# Mutating a minibinder against a lipoyl-binding domain

The target is a lipoyl-binding domain-containing protein from Betaproteobacteria.

Target sequence: MNNDKLLLTKDHIWIKPLEGNHIQVGVSDYAQDLLGDIVFIELKENEQISSGDPFGVIESVKTASDLVSPCDLKITRINSELLDNLTDVNDRPYESWICEVEALSSYETMSIDEYEKLVG

Starting binder: SYNLKQFSLEELLLLRGLLKNVHMFAKKAKSKKEVKKIVKKHKIQFKKLNKSGNKELEELFAEVVEHFAETGNFEELEEVIEEVSKRIEELENQ

Backbone model:
């Protein structure tokens, strides 16, 4: 995955813009490292989620954490292959899109360089 | 009901997470044969993630999911997940 074009949020969600107002989302390398081995992801399909509210929950052997929505959104596609092989979230987080969403509002992001300064 | 007090928070989180995965995939399965494949896969994954090597934890997971694979009883599996969740909540509140 080419990381030069990744956008990130303060809540450790990475964003990869697609065509139109669709984006792919996942968790950052920093987030997967803090969480540890991922064991379950739950996603709020079939509803519109407001910016700042969780669009899902990610669970590890250490804790559970909200997947915080970067914008108003609806989930349009779930990465079933990833859900069947959750170790990829730990091993290759920036290649491991969790879902695609339709972004229904603007989203505040930073570059990967800015993000690394924030968490580092 | 199961004696969950012997397990650490990390062990219980692993147990709950993989039981939830079996539940989620089994809801989409179209046959008992598919459920058995799901269970087999998750037993292998459980062993990989069970870093403590706690054999009682492995046996509990296996017993629950094998029973589920034979009965197809989602309500029973959901009750186990809830029991584990309640124990997790108890530990997080200590």
């Amino acid at each position: 995955m080419n990381n030069d074009k990744l956008l990130l949020t303060k809540d450790h969600i990475w964003i990869k813009p697609l065509e139109g107002n669709h984006i792919q989302v996942g968790v950052s390398d920093y987030a997967q490292d803090l969480l540890g081995d991922i064991v379950f992801i739950e996603l709020k399909e079939n509803e519109q989620i407001s910016s700042g509210d969780p669009f899902g929950v990610i669970e590890s052997v250490k804790t559970a954490s909200d997947l915080v929505s970067p914008c108003d959104l609806k989930i349009t596609r779930i990465n079933s292959e990833l859900l069947d092989n959750l170790t990829d979230v730990n091993d290759r987080p920036y290649e491991s899109w969790i879902c695609e969403v339709e972004a229904l509002s603007s989203y505040e992001t930073m570059s990967i360089d800015e993000y690394e300064k924030l968490v580092g | 009901s199961y004696n969950l007090k012997q397990f650490s928070l990390e062990e219980l989180l692993l147990l709950r997470g993989l039981l939830k995965n079996v539940h989620m995939f089994a809801k989409k399965a179209k046959s008992k044969k598919e459920v058995k494949k799901i269970v087999k896969k998750h037993k292998i994954q459980f062993k990989k993630l069970n870093k403590s090597g706690n054999k009682e934890l492995e046996e509990l997971f296996a017993e629950v999911v094998e029973h589920f694979a034979e009965t197809g009883n989602f309500e029973e599996l959901e009750e186990v997940i809830e029991e584990v969740s309640k124990r997790i909540e108890e530990l997080e509140n200590q």

Every structure and binding change described here was computed, not measured.

## Step 1: L14→A

Binder L14, in helix 1, packed against target V61. With alanine there, the complex was predicted to form less readily. No reliable pose emerged, perhaps because a methyl group was too short to cover the valine.

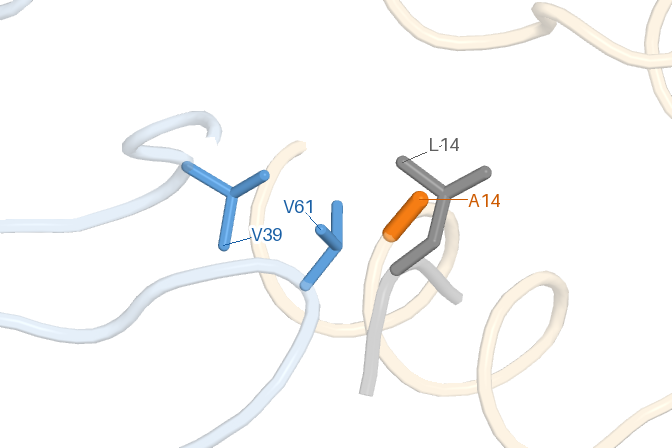
L14→A near target V39 and V61, with the old side chain gray, the new one orange and target residues blue. These views use one predicted model apiece and draw its polar contacts as dashes; the discussion ignores those that don't recur across predictions.

## Step 2: M24→Y

Binder M24, in helix 1, lay against target F40. The predicted outcome of tyrosine was a large gain, and it was carried forward. Y24 packed on target L83 instead, where its broad ring probably covered hydrophobic surface better than the flexible methionine could.

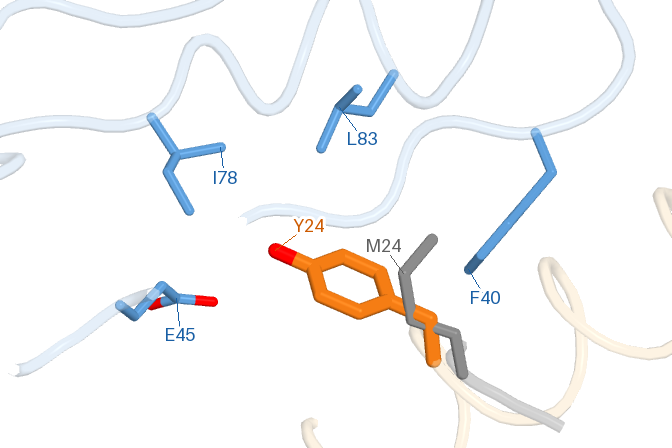
M24→Y with target F40, E45, I78 and L83.

## Step 3: G17→I

Binder G17, in helix 1, grazed target V39, F40 and E59. Against the best design so far, isoleucine was computed to be far worse. The binder found no convincing pose, suggesting that the helix lay too close here to admit a branched side chain.

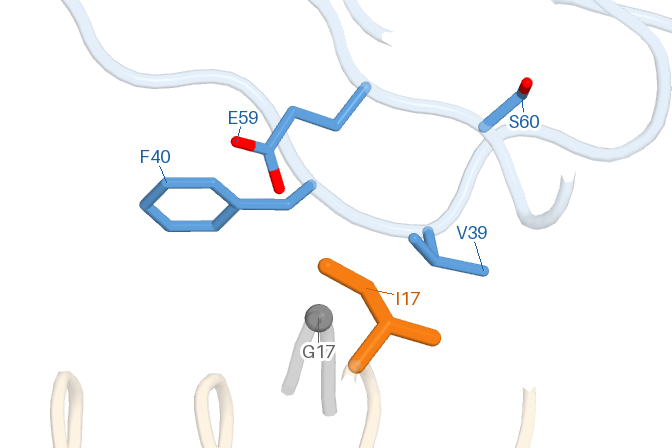
G17→I with target V39, F40, E59 and S60.

## Step 4: L14→K

Binder L14 now touched target V39 and V61 only lightly. Given lysine instead, the binder was expected to form its complex much less readily. Its placement became uncertain, plausibly because a charge suited the two nonpolar valines poorly.

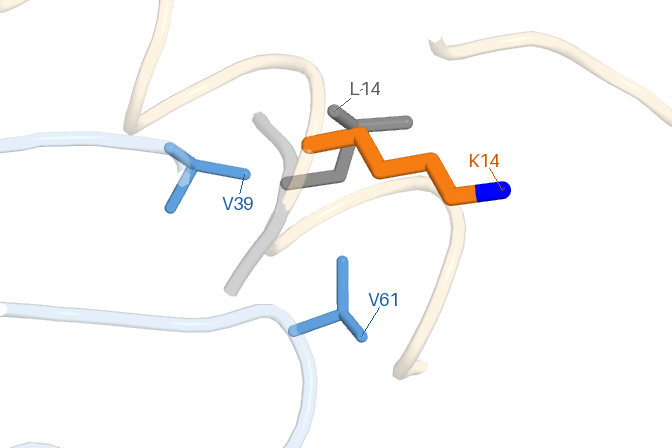
L14→K with target V39 and V61.

## Step 5: Q45→L

Binder Q45, in helix 2, had no lasting target contact. Leucine brought a large loss in predicted binding.

L45 packed on target L86, binder Y24 and K28 formed a hydrogen bond and a salt bridge with target E45, and binder K48 hydrogen-bonded to target T87. However, binder N21 lost its hydrogen bond to the target's V39 backbone, Y24 left target L83, and F25 left target D84. The new hydrophobic contact may have drawn the binder into a poorer fit.

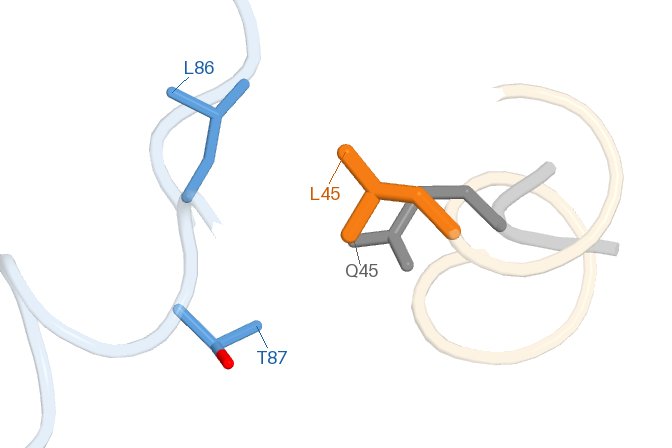
Q45→L with target L86 and T87.

## Step 6: L13→Q

Binder L13, in helix 1, rested on target V61 and K62. Glutamine made modelled binding far worse, and no dependable pose remained. A polar amide was probably a poor cover for the valine and the lysine's hydrocarbon stem.

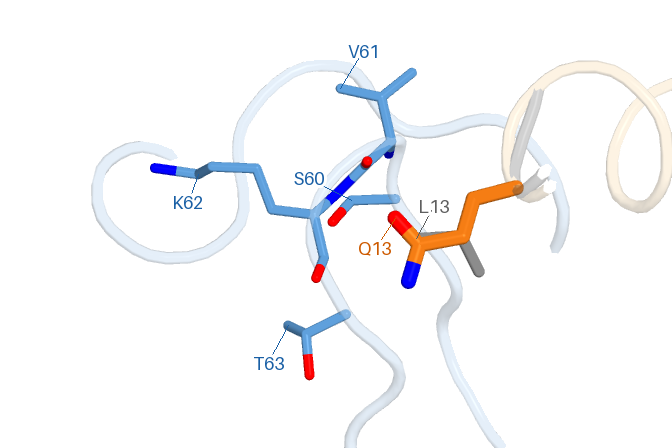
L13→Q, laid onto the earlier design's pose, with target S60, V61, K62 and T63.

## Step 7: Q45→N

Binder Q45 had no steady partner on the target. With asparagine, the complex was predicted to form about as readily, so glutamine stayed. N45 merely brushed target D84, and the shorter amide apparently disturbed little.

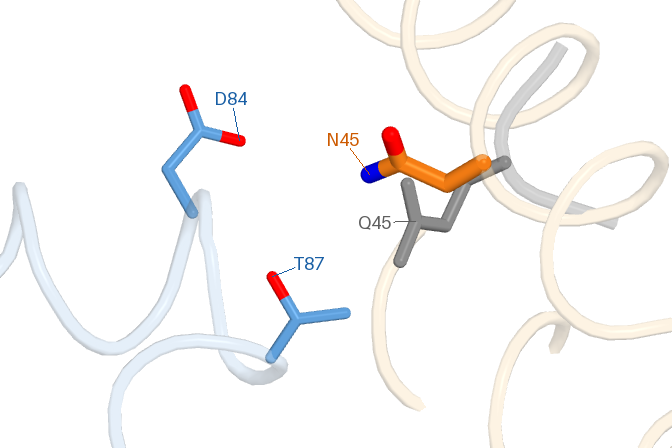
Q45→N with target D84 and T87.

## Step 8: R16→N

Binder R16, in helix 1, formed a salt bridge with target E59. The computed result of asparagine was a large loss, with no well-defined pose. Short and neutral, it presumably lacked both the reach and the charge to pair with the glutamate.

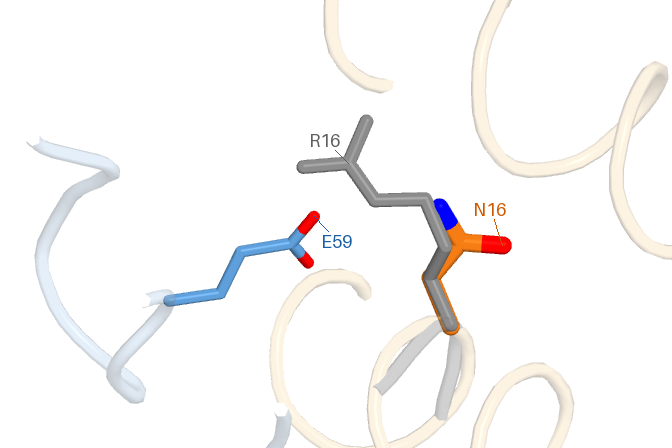
R16→N, laid onto the earlier design's pose, with target E59.

## Step 9: K20→R

Binder K20, in helix 1, packed on target F40 and formed a salt bridge with target E59. Relative to the best design so far, arginine was predicted to be far worse. R20 kept both contacts and added a salt bridge to target E42, so the contacts did not explain the drop.

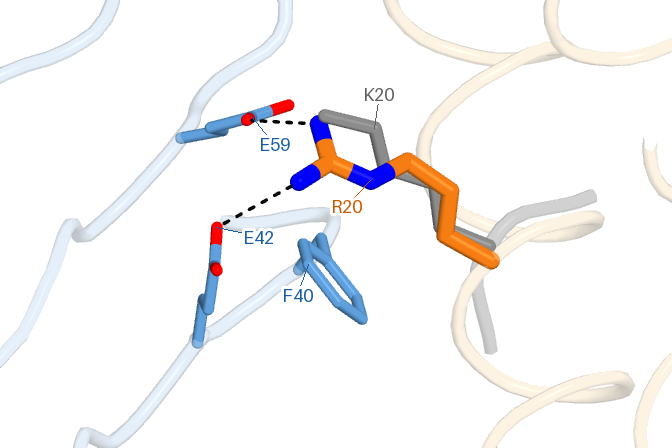
K20→R with target F40, E42 and E59.

## Step 10: L14→V

Binder L14 skimmed target V39 and V61. With valine in its place, the complex was expected to form much less readily, and the pose was unresolved. Valine is nonpolar but shorter and less favorable in helices, so hydrophobicity alone seemed insufficient.

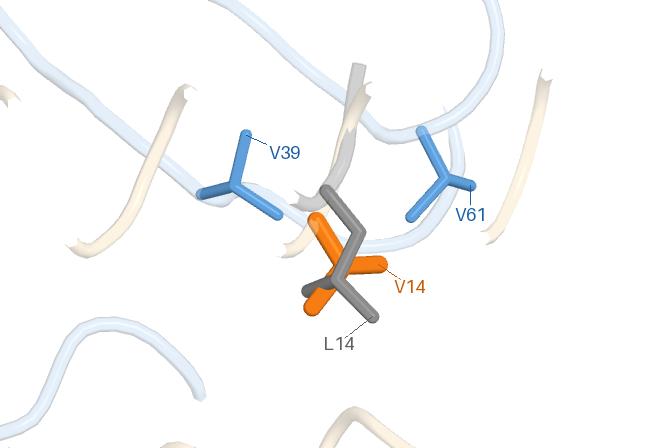
L14→V with target V39 and V61.

## Step 11: L13→F

Binder L13 packed against target V61 and K62. Phenylalanine gave a predicted gain and joined Y24 in the best design so far. F13 held both contacts and reached target T63. The ring probably extended the nonpolar cover that glutamine had failed to supply.

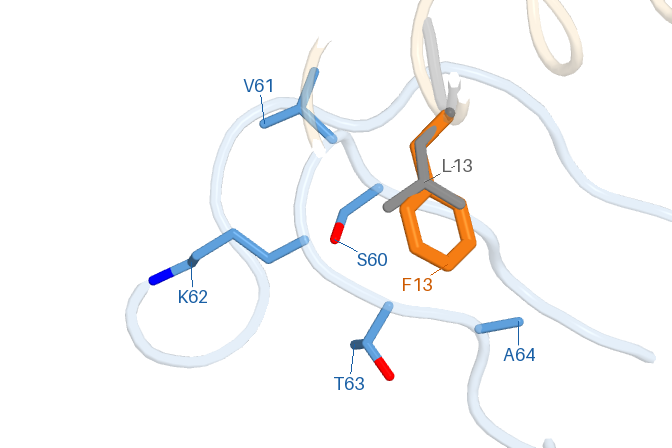
L13→F with target S60, V61, K62, T63 and A64.

## Step 12: L14→W

Binder L14 sat against target V61. Tryptophan left computed binding far worse.

W14 packed on target D37, V39 and V61, and binder K28 gained a salt bridge to target E45. Meanwhile, binder L18 left target V39, binder L49 left target D37, and binder K41 lost its hydrogen bond to the target's D84 backbone. The bulky ring seemed to displace its neighbors. Together with the alanine, lysine and valine results, this suggested a site fitted to leucine's size and shape.

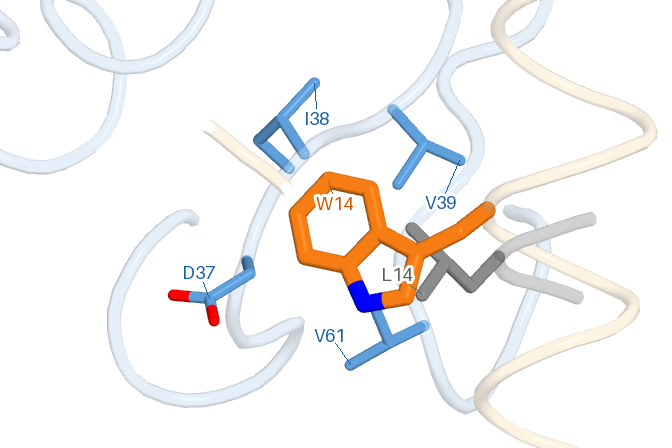
L14→W with target D37, I38, V39 and V61.

## Step 13: N21→Q

Binder N21, in helix 1, hydrogen-bonded to the backbone of target V39. With glutamine, the complex was predicted to form more readily, and the mutation was kept. Q21 made the same bond. Its extra methylene may have eased the geometry, though the contacts alone did not show why.

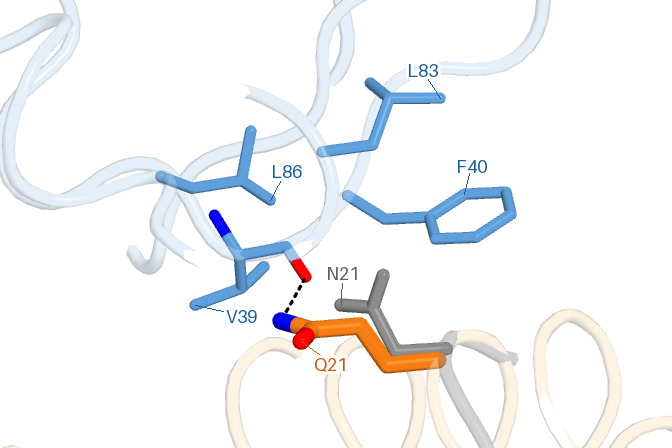
N21→Q with target V39, F40, L83 and L86.

## Step 14: F25→N

Binder F25, in helix 1, packed on target L83 and D84. The modelled outcome of asparagine was a loss. N25 retained only a glancing contact with D84, so the likely cost was the missing hydrophobic packing on L83.

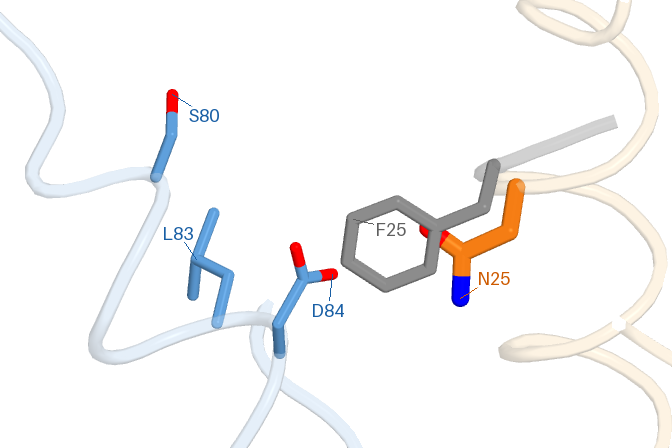
F25→N with target S80, L83 and D84.

## Step 15: K51→R

Binder K51, in a loop, formed a salt bridge with target D37. Arginine was computed to be about equivalent and was not adopted. R51 made the same bridge, suggesting that either long, positive side chain could serve.

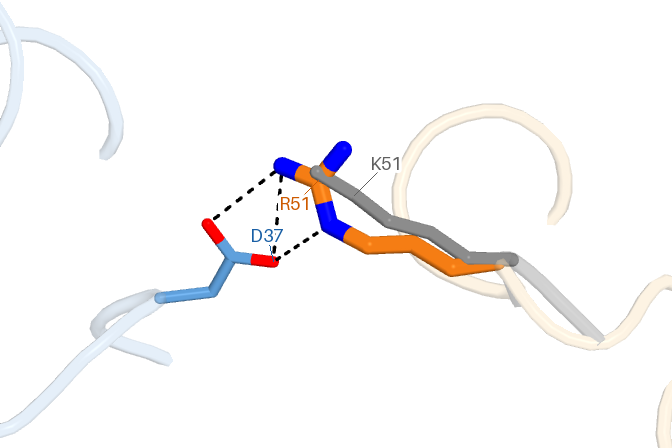
K51→R with target D37.

## Step 16: E10→Q

Binder E10, in helix 1, leaned on target V61. With glutamine, the complex was expected to form about as readily, so glutamate remained. Q10 only grazed target V61 and K62, implying that neither the charge nor the packing here mattered much.

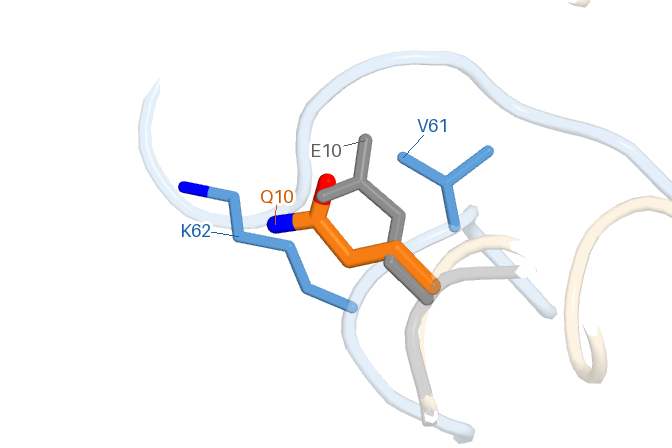
E10→Q with target V61 and K62.

## Step 17: R16→N

Binder R16 still paired with target E59 when asparagine was tried again, now alongside F13 and Q21. The predicted outcome was a loss, milder than before.

N16 had no stable target contact, and binder K20 stopped packing on E59. Binder Q21 traded its bond to the target's V39 backbone for one to the L83 backbone, and packed on target F40. The missing salt bridge was the likeliest cause of both losses.

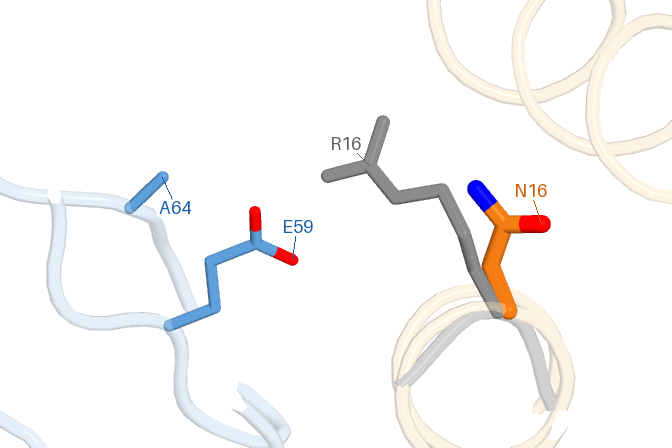
R16→N with target E59 and A64.

## Step 18: F13→M

Binder F13 covered target V61, K62 and T63. Methionine was roughly equivalent in modelled binding, and phenylalanine stayed. M13 packed on V61 and T63 but not K62, while binder Q21 made the same switch as in the previous step. A long nonpolar side chain seemed sufficient, aromatic or not.

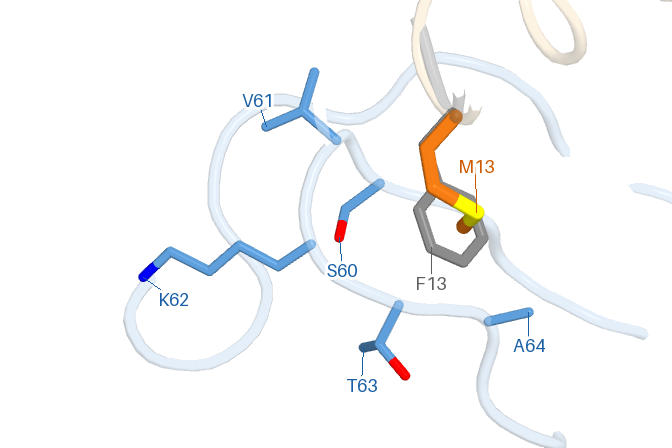
F13→M with target S60, V61, K62, T63 and A64.

## The resulting design

The best design overall carried M24→Y, L13→F and N21→Q. It was predicted to bind far better than the starting binder, with a confidently modelled interface.

Final binder: SYNLKQFSLEELFLLRGLLKQVHYFAKKAKSKKEVKKIVKKHKIQFKKLNKSGNKELEELFAEVVEHFAETGNFEELEEVIEEVSKRIEELENQ

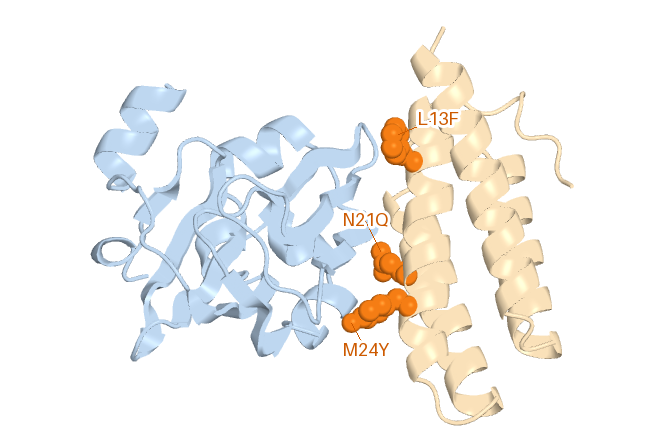
The final complex, with the target pale blue, the binder pale orange and side chains that differ from the start as orange spheres.

## What this target wants from a binder

The predictions favored nonpolar packing by helix 1 on two patches. Around target V61, they favored phenylalanine or methionine at binder position 13 and leucine at 14. At target L83, they favored the aromatic rings of binder Y24 and F25. Between these patches, binder G17 appeared to allow a close approach, and Q21 offered an amide to the target's backbone.

Target E59 was best served by binder R16 and K20, while target D37 accepted lysine or arginine at binder position 51. Binder L18, K41 and L49 contacted target V39, D84 and D37, respectively, but were never mutated. Binder positions 10 and 45 tolerated conservative polar swaps.

The predictions disfavored polar amides at binder positions 13 and 25, every replacement tried at 14, bulk at 17, asparagine at 16, arginine at 20 and leucine at 45. Extra contacts were no guarantee of a predicted gain, particularly when they displaced existing ones.